Designing a minibinder for a cyclic nucleotide-binding domain-containing protein from the Terrabacteria group

Target: MGILRDRLTRGAQLRDSLAEVPLFSSCSKRDLQIIARHIHVIELPPETVLIREGERGDAFYVLLEGDATVSQDGHETAVIRAGDHFGELALLDPAPRDATVTAGTDVTVGVLGARAFNAIVRDVPGMNGKLLRALAHRLRQADLERPAPT

Starting binder: MPRRKIRLTSRDFQRLVELLIRRMRRRGIRVSPALLRSLARIARIDEEVDVEDYEEMLEVFTR

The two are predicted to dock like this:
């Protein structure tokens, strides 16, 4: 009884968090269900390093429970809270990580690696169009932050 | 109500990708080799796209 309810709640929680990810902004509820099936959910203790500055990585994360800290050059710069996501650009444009992310509490995270992302591109109808639309949204946002001189 | 769809060819996607790259460069945004490889993959396929999404991409990429 409680176990089934907990699994349904976690699934909905994951899909709600995915809906806020810019790369998936054009995805339907059905599409998000498909994407969620490719996400590996793990629990990790405090002080676990999720992302290490300077390492190459191609994984995207959704923080479902707990808090994590972001640090750069040894200085804490931000806190990641339950419902937040991080690392989504690595799915399209892998690069050395520019910050370290460390669990501040016990955390539950959803993890999506590049191999699983390639499977999503096969499995979600029209995913290439959705990715291009997500890039259009990012470019529009950049224009709003730095509009052209008039 | 059914969403209107348009089938885009690989040639159509190639045009969208070229417009995107040009737009990014005009904004001074670096287009990394990894992003170029991802975009090249997108430019090789045919698929259906919502008409509204296609119109938005064209509008943004041609500014």
């Amino acid at each position: 009884m409680g176990i089934l309810r907990d699994r349904l709640t976690r699934g909905a929680q994951l899909r709600d968090s995915l809906a806020e990810v810019p790369l998936f902004s054009s995805c339907s509820k059905r599409d998000l269900q498909i994407i969620a099936r490719h996400i590996h959910v793990i629990e990790l203790p405090p002080e676990t390093v999720l992302i290490r500055e300077g390492e190459r990585g191609d994984a995207f994360y959704v923080l479902l429970e707990g808090d994590a800290t972001v640090s750069q050059d040894g200085h804490e710069t931000a806190v990641i809270r339950a419902g937040d996501h991080f690392g989504e650009l690595a799915l399209l444009d892998p690069a050395p990580r520019d910050a370290t992310v460390t669990a501040g509490t016990d955390v539950t995270v959803g993890v999506l690696g590049a191999r699983a992302f390639n499977a999503i591109v096969r499995d979600v109808p029209g995913m290439n169009g959705k990715l291009l639309r997500a890039l259009a949204h990012r470019l529009r946002q950049a224009d709003l932050e730095r509009p052209a001189p008039t | 109500m059914p969403r209107r769809k348009i089938r885009l060819t690989s040639r159509d996607f190639q045009r969208l990708v070229e417009l995107l790259i040009r737009r990014m460069r005009r904004r001074g945004i670096r287009v990394s080799p990894a992003l170029l490889r991802s975009l090249a993959r997108i430019a090789r396929i045919d698929e259906e796209v919502d008409v509204e999404d296609y119109e938005e991409m064209l509008e943004v990429f041609t500014r």

All structures and binding outcomes here are computed predictions, not experimental measurements.

1. Problem: Do F13V in helix 1 and A34F in helix 2 give the binder better predicted affinity? Solution: No, poorer affinity. F13 rests on target L132, which valine hardly reaches, while F34 settles against target P94. Binder I45 and E47 also lose contacts with target N128 and G129. Thinner hydrophobic cover may outweigh the new packing. The starting design remains the running best.

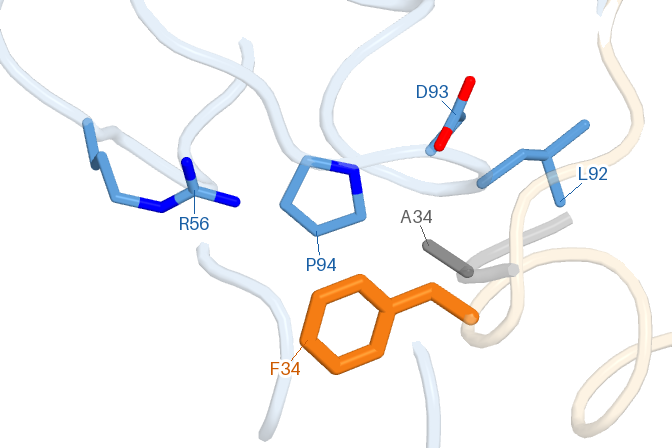
A34F near target L92, D93 and P94, with the old side chain gray, the new one orange and target residues blue. Throughout, dashed lines are the polar contacts of just the one model drawn; some don't hold up in repeat predictions, and the text doesn't count them.

2. Problem: Do S38N in helix 2 and R63Q at the binder's tail hurt predicted binding? Solution: No, it is essentially unchanged. Asparagine keeps serine's hydrogen bond to the target's L92 backbone. Q63 gives up a salt bridge with target D143 but removes a like charge near target R140, effects that may cancel. Neither change is kept.

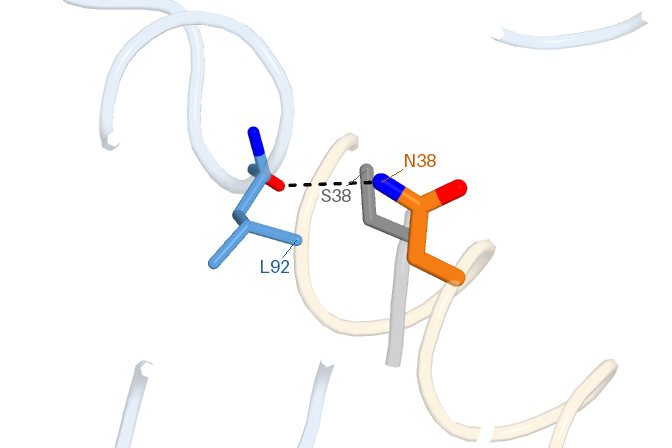
S38N beside target L92.

3. Problem: Do D53P and E56R, both in helix 3, cost anything in predicted binding? Solution: Yes, a great deal, and the binder can no longer be placed reliably. D53 and E56 form salt bridges with target R133, and E56 another with R140. Arginine may repel these residues, and proline may distort the helix. Both changes are dropped.

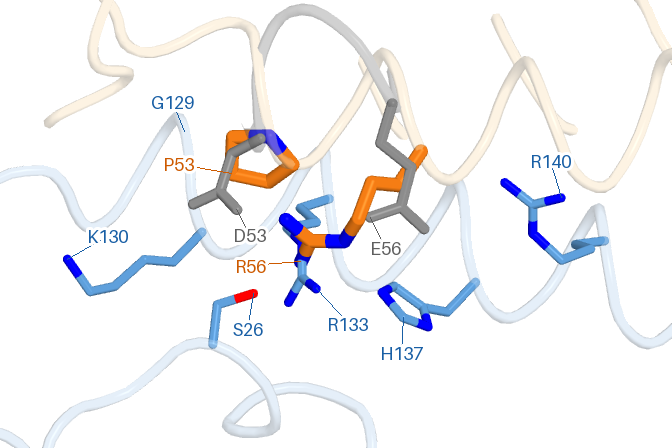
D53P and E56R, laid onto the earlier design's pose, near target R133, H137 and R140.

4. Problem: Do R44S in a loop and E56V in helix 3 improve predicted affinity? Solution: Yes, better affinity. Neither residue at 44 touches the target consistently. V56 trades both salt bridges for packing against target R133, whose long side chain offers a nonpolar surface. Binder F13 and S38 gain packing, while L20 and I45 lose some. Position 56 apparently needs no acid. The pair enters the running best.

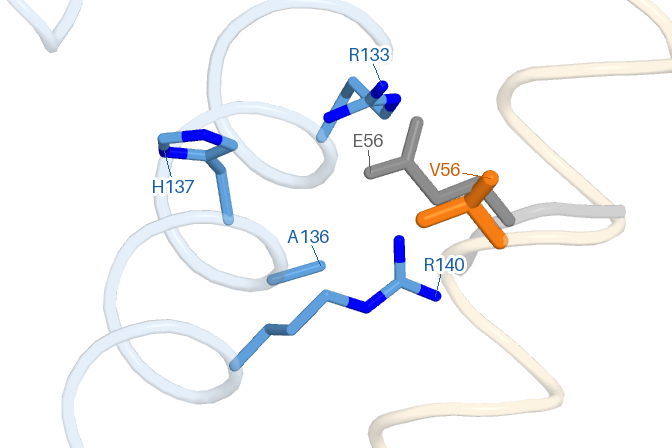
E56V beside target R133, A136 and R140.

5. Problem: Do the loop changes S32R and I45V hurt predicted binding? Solution: No, they help. Arginine turns serine's hydrogen bond with target D93 into a salt bridge. V45 nestles against target N128, which I45 only grazes, and binder E47 gains a hydrogen bond to N128. Charge pairing and a closer fit may both contribute. Both changes are carried forward.

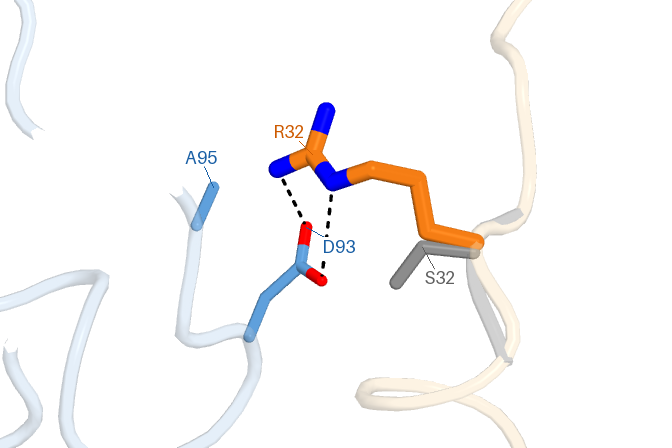
S32R near target D93 and A95.

6. Problem: Do A34I in helix 2 and V45N in a loop cost any predicted binding? Solution: Yes, binding is lost. Isoleucine extends alanine's contact from target P94 to D93, but N45 loses valine's snug fit against target N128. Binder R32 gains a hydrogen bond to the target's P94 backbone, yet now lies near the like-charged target R56. Lost packing or repulsion could explain the result. The running best stands.

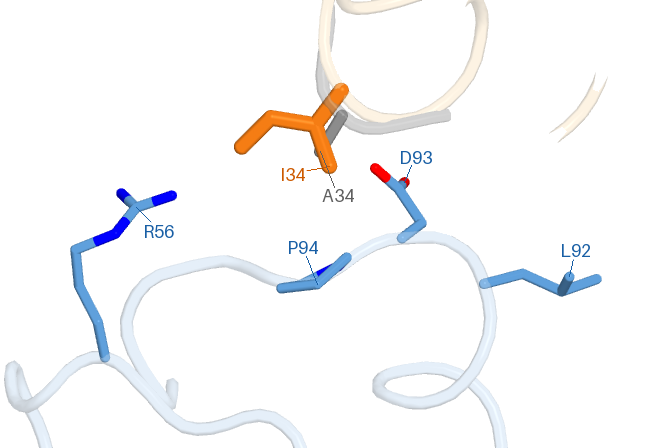
A34I near target R56, D93 and P94.

7. Problem: Do A34L in helix 2 and E48D in strand 2 raise predicted affinity? Solution: No, poorer affinity. Leucine lies against target P94 just as alanine does, and either acid at 48 only brushes target G126. These contacts do not explain the decline. Neither change is kept.

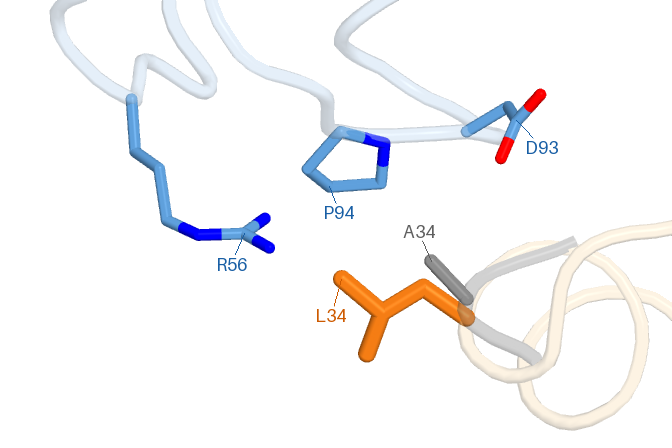
A34L near target D93 and P94.

8. Problem: Do R32K in a loop and E47K in strand 2 hurt predicted binding? Solution: Yes, severely, and no dependable pose emerges. In the running best, R32 pairs with target D93, and E47 accepts hydrogen bonds from the backbone of target N128 and G129, near the start of a helix. Lysine keeps the charge at 32 but cannot accept those bonds at 47, making the latter the likelier cause. Both changes are discarded.

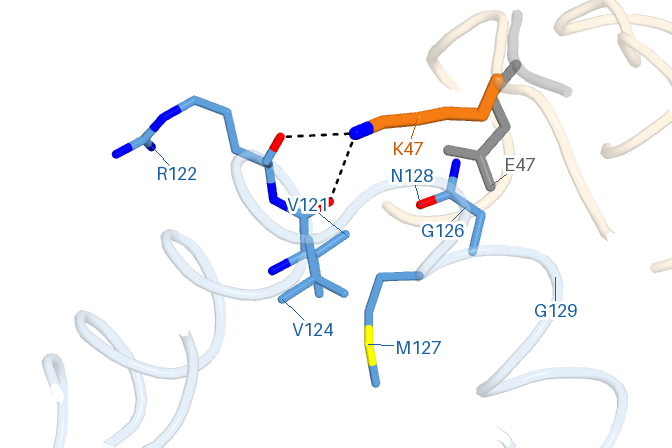
E47K near target G126, N128 and G129.

9. Problem: Do R41H in helix 2 and E47L in strand 2 carry a predicted binding cost? Solution: Yes, a large one. Position 41 stays at the fringe, near target N118 and N128. Leucine preserves packing against target G126 and N128 but loses all of glutamate's hydrogen bonds, and binder L16, V45 and V56 lose packing. Filling the space at 47 seems insufficient. The running best is unchanged.

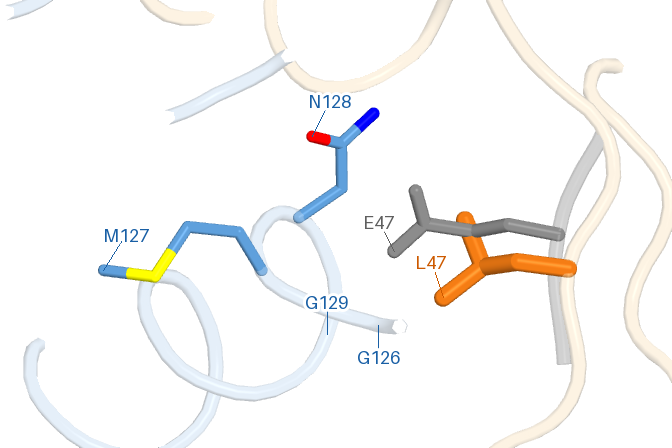
E47L near target G126, N128 and G129.

10. Problem: Do E47M in strand 2 and E59M in helix 3 give better predicted affinity? Solution: No, far poorer affinity. Methionine at 47 also keeps the packing without the hydrogen bonds to target N128 and G129. M59 lies against target R140 in place of a salt bridge. Although E47 is never changed alone, the repeated pattern suggests that its carboxylate matters. Both changes are dropped.

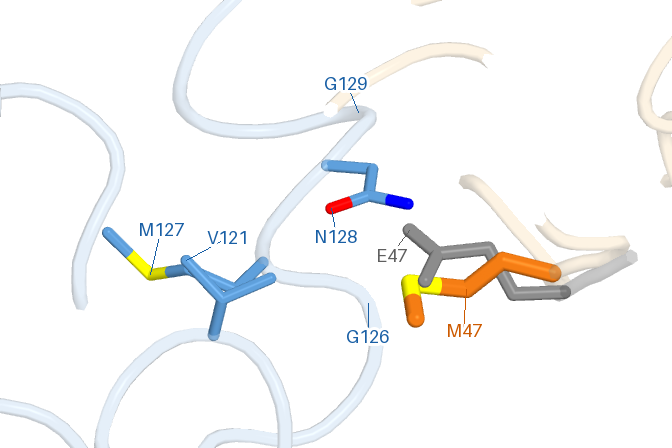
E47M near target G126, N128 and G129.

11. Problem: Do R27Q in helix 1 and L39A in helix 2 hurt predicted binding? Solution: Yes, greatly. R27 pairs with target D143 and bonds to the backbone of target A142 and R146, whereas Q27 has only a backbone hydrogen bond with R146. A39 loses leucine's light contact with target L132 and L135, and binder S38 and I42 lose packing. Leucine may be supporting its neighbors. Neither change is kept.

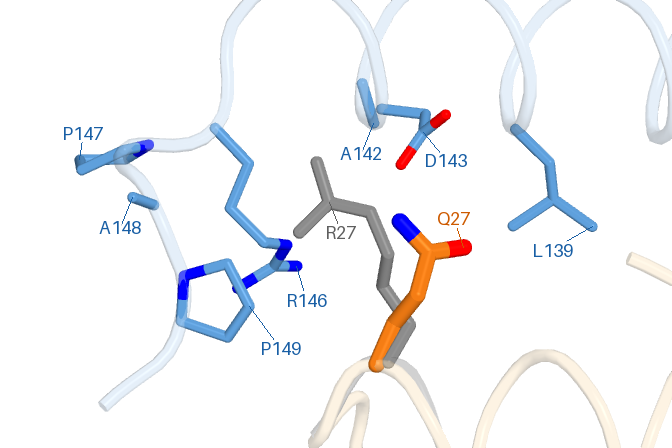
R27Q near target A142, D143 and R146.

12. Problem: Do M24A in helix 1 and R32E in a loop cost any predicted binding? Solution: Yes, heavily, leaving the binder's placement uncertain. M24 covers target L139, which alanine is probably too short to reach. Glutamate at 32 would face target D93 with a like charge instead of a salt bridge. Either could be responsible, and both are discarded.

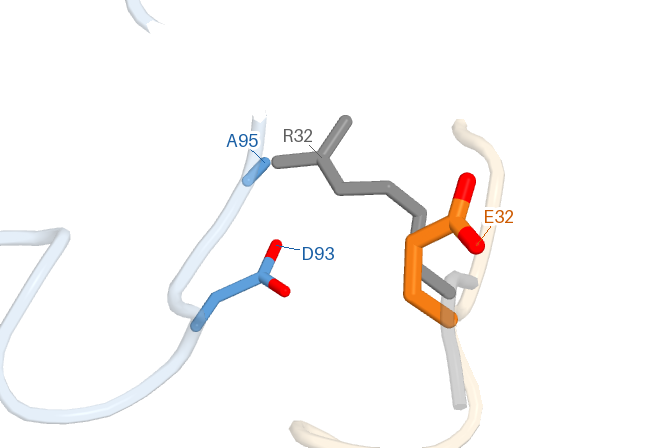
R32E near target D93 and A95.

13. Problem: Do R27N in helix 1 and A34Q in helix 2 improve predicted affinity? Solution: No, about equal affinity. N27 loses arginine's whole network with target A142, D143, R146 and A148, while Q34 keeps the contact with target P94. That network may be worth less than it looks, which points toward L39A as the trouble in round 11. The running best stays.

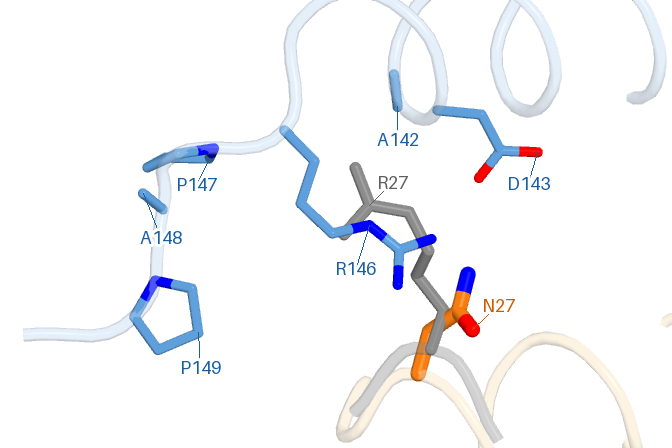
R27N near target A142, D143 and R146.

14. Problem: Do R32Q in a loop and I42V in helix 2 hurt predicted binding? Solution: Yes, sharply. Neutral glutamine loses the salt bridge with target D93. Valine, one carbon smaller than isoleucine, still meets target N128 and L132 but misses L131. Binder F13, L35 and S38 also lose contacts, suggesting a wider loosening that cannot be assigned to one change. Both are dropped.

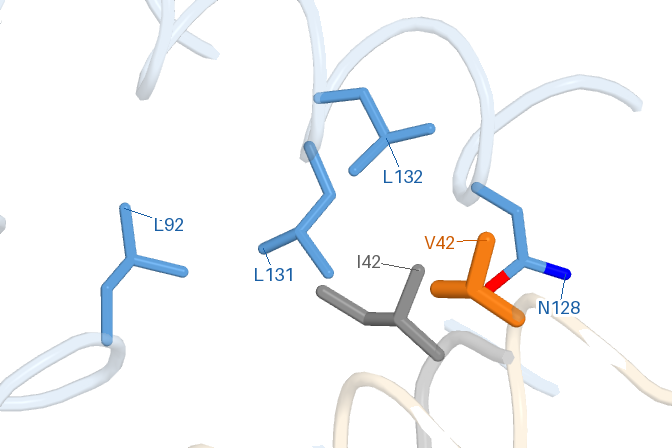
I42V among target L92, N128, L131 and L132.

15. Problem: Do R27K in helix 1 and D53E in helix 3 cost any predicted binding? Solution: Yes, binding is lost. K27 keeps the salt bridge with target D143 but not the backbone bonds, and E53 pairs with target R133 as aspartate does. Elsewhere, binder E47 loses its hydrogen bonds to target N128, and V56 slips off R133. Given the tolerance of N27, these indirect losses may matter more. Neither change is kept.

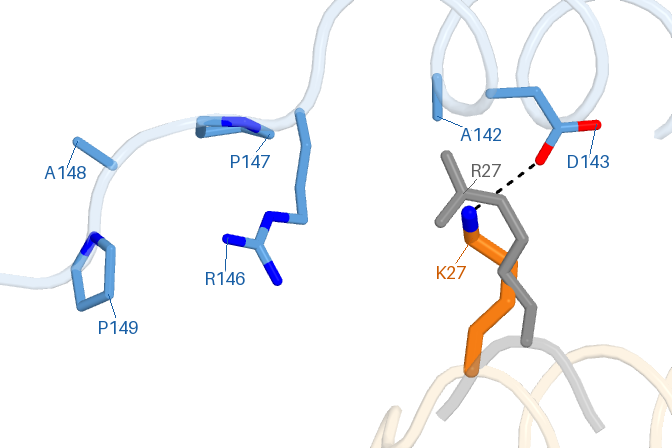
R27K near target A142, D143 and R146.

16. Problem: Does D53S in helix 3 give better predicted affinity than the running best has? Solution: Yes, better affinity. Serine stays against target R133 without aspartate's salt bridge. This lone change shows that the prediction needs no charge here. The contacts do not explain the gain, though a small neutral group may be easier to shield from water. D53S joins the running best.

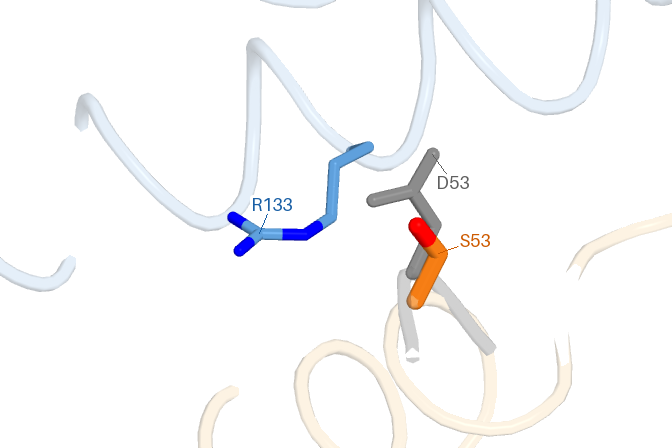
D53S beside target R133.

17. Problem: Does F13H in helix 1 hurt predicted binding? Solution: Yes, by a wide margin. Phenylalanine covers target G129 and L132, whereas the smaller, more polar histidine only skims L132. Together with valine in round 1, this suggests that the site needs a large hydrophobic side chain. F13 stays.

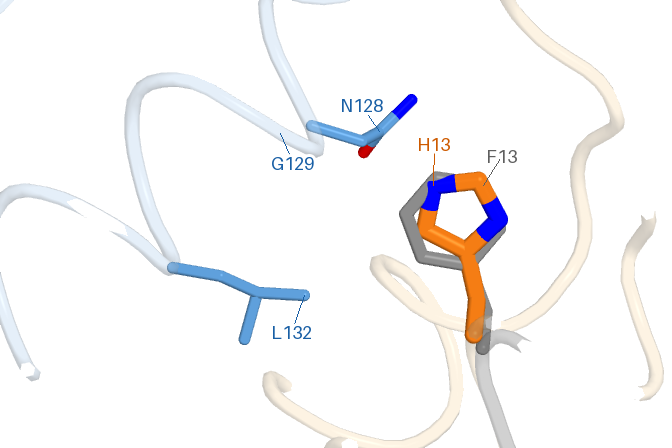
F13H near target N128, G129 and L132.

18. Problem: Do L20F and R27N, both in helix 1, cost any predicted binding? Solution: No cost; binding holds. Phenylalanine presses against target L135 and L139, which leucine scarcely reaches. N27 again gives up the salt bridge and backbone bonds, and binder R23 gains packing with L139 but approaches the like-charged target R146. Gains and losses may balance. Neither change is adopted.

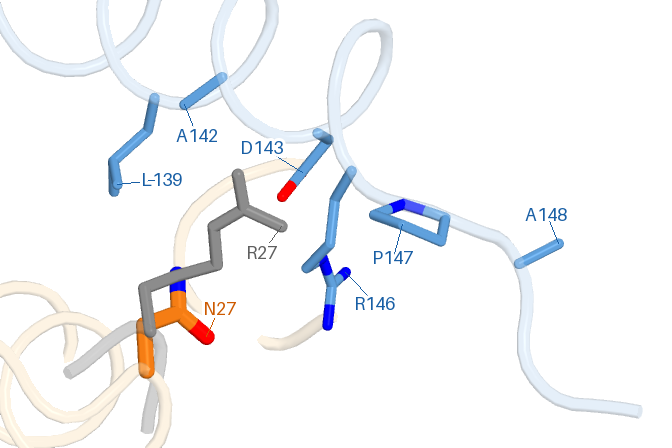
R27N near target L139, D143 and R146.

The best design overall comes from round 16. It carries S32R, R44S, I45V, D53S and E56V, and is predicted to bind far better than the starting binder, with a confidently modelled interface.

Final binder: MPRRKIRLTSRDFQRLVELLIRRMRRRGIRVRPALLRSLARIASVDEEVDVESYEVMLEVFTR

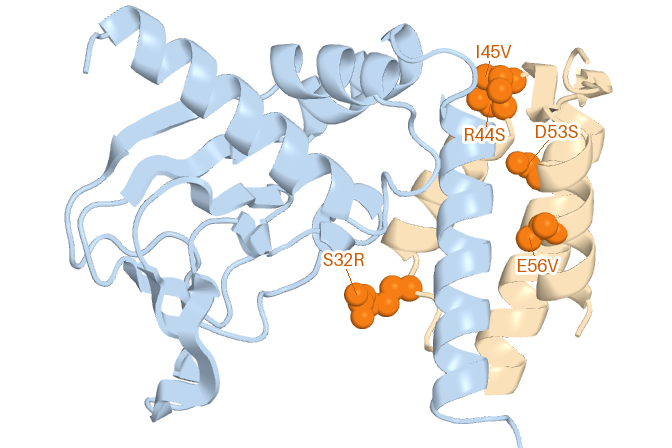
The final complex, with the target pale blue, the binder pale orange and side chains that differ from the start as orange spheres.

The predictions favor hydrophobic cover over the target's helical surface around L131, L132, A136 and L139. Binder F13 has the clearest support, with L16, V17, I42, M57, V60 and F61 completing the patch. Designs that shrink M24, L39 or I42 fare much worse, though each also carries a second change.

Two polar anchors are favored: glutamate at binder position 47, accepting hydrogen bonds from the target's N128 and G129 backbone, and arginine at 32, pairing with target D93. Both rest on evidence from paired changes. Beside target R133, the predictions favor serine at 53 and valine at 56 over the original acids, and valine at 45 suits target N128. Binder positions 27, 38 and 63 appear more tolerant.

The predictions argue against a polar or smaller residue at binder position 13, nonpolar or positive residues at 47, losing arginine at 32, and combining proline at 53 with arginine at 56. Larger hydrophobic residues at 34 bring no predicted gain in any pairing tried.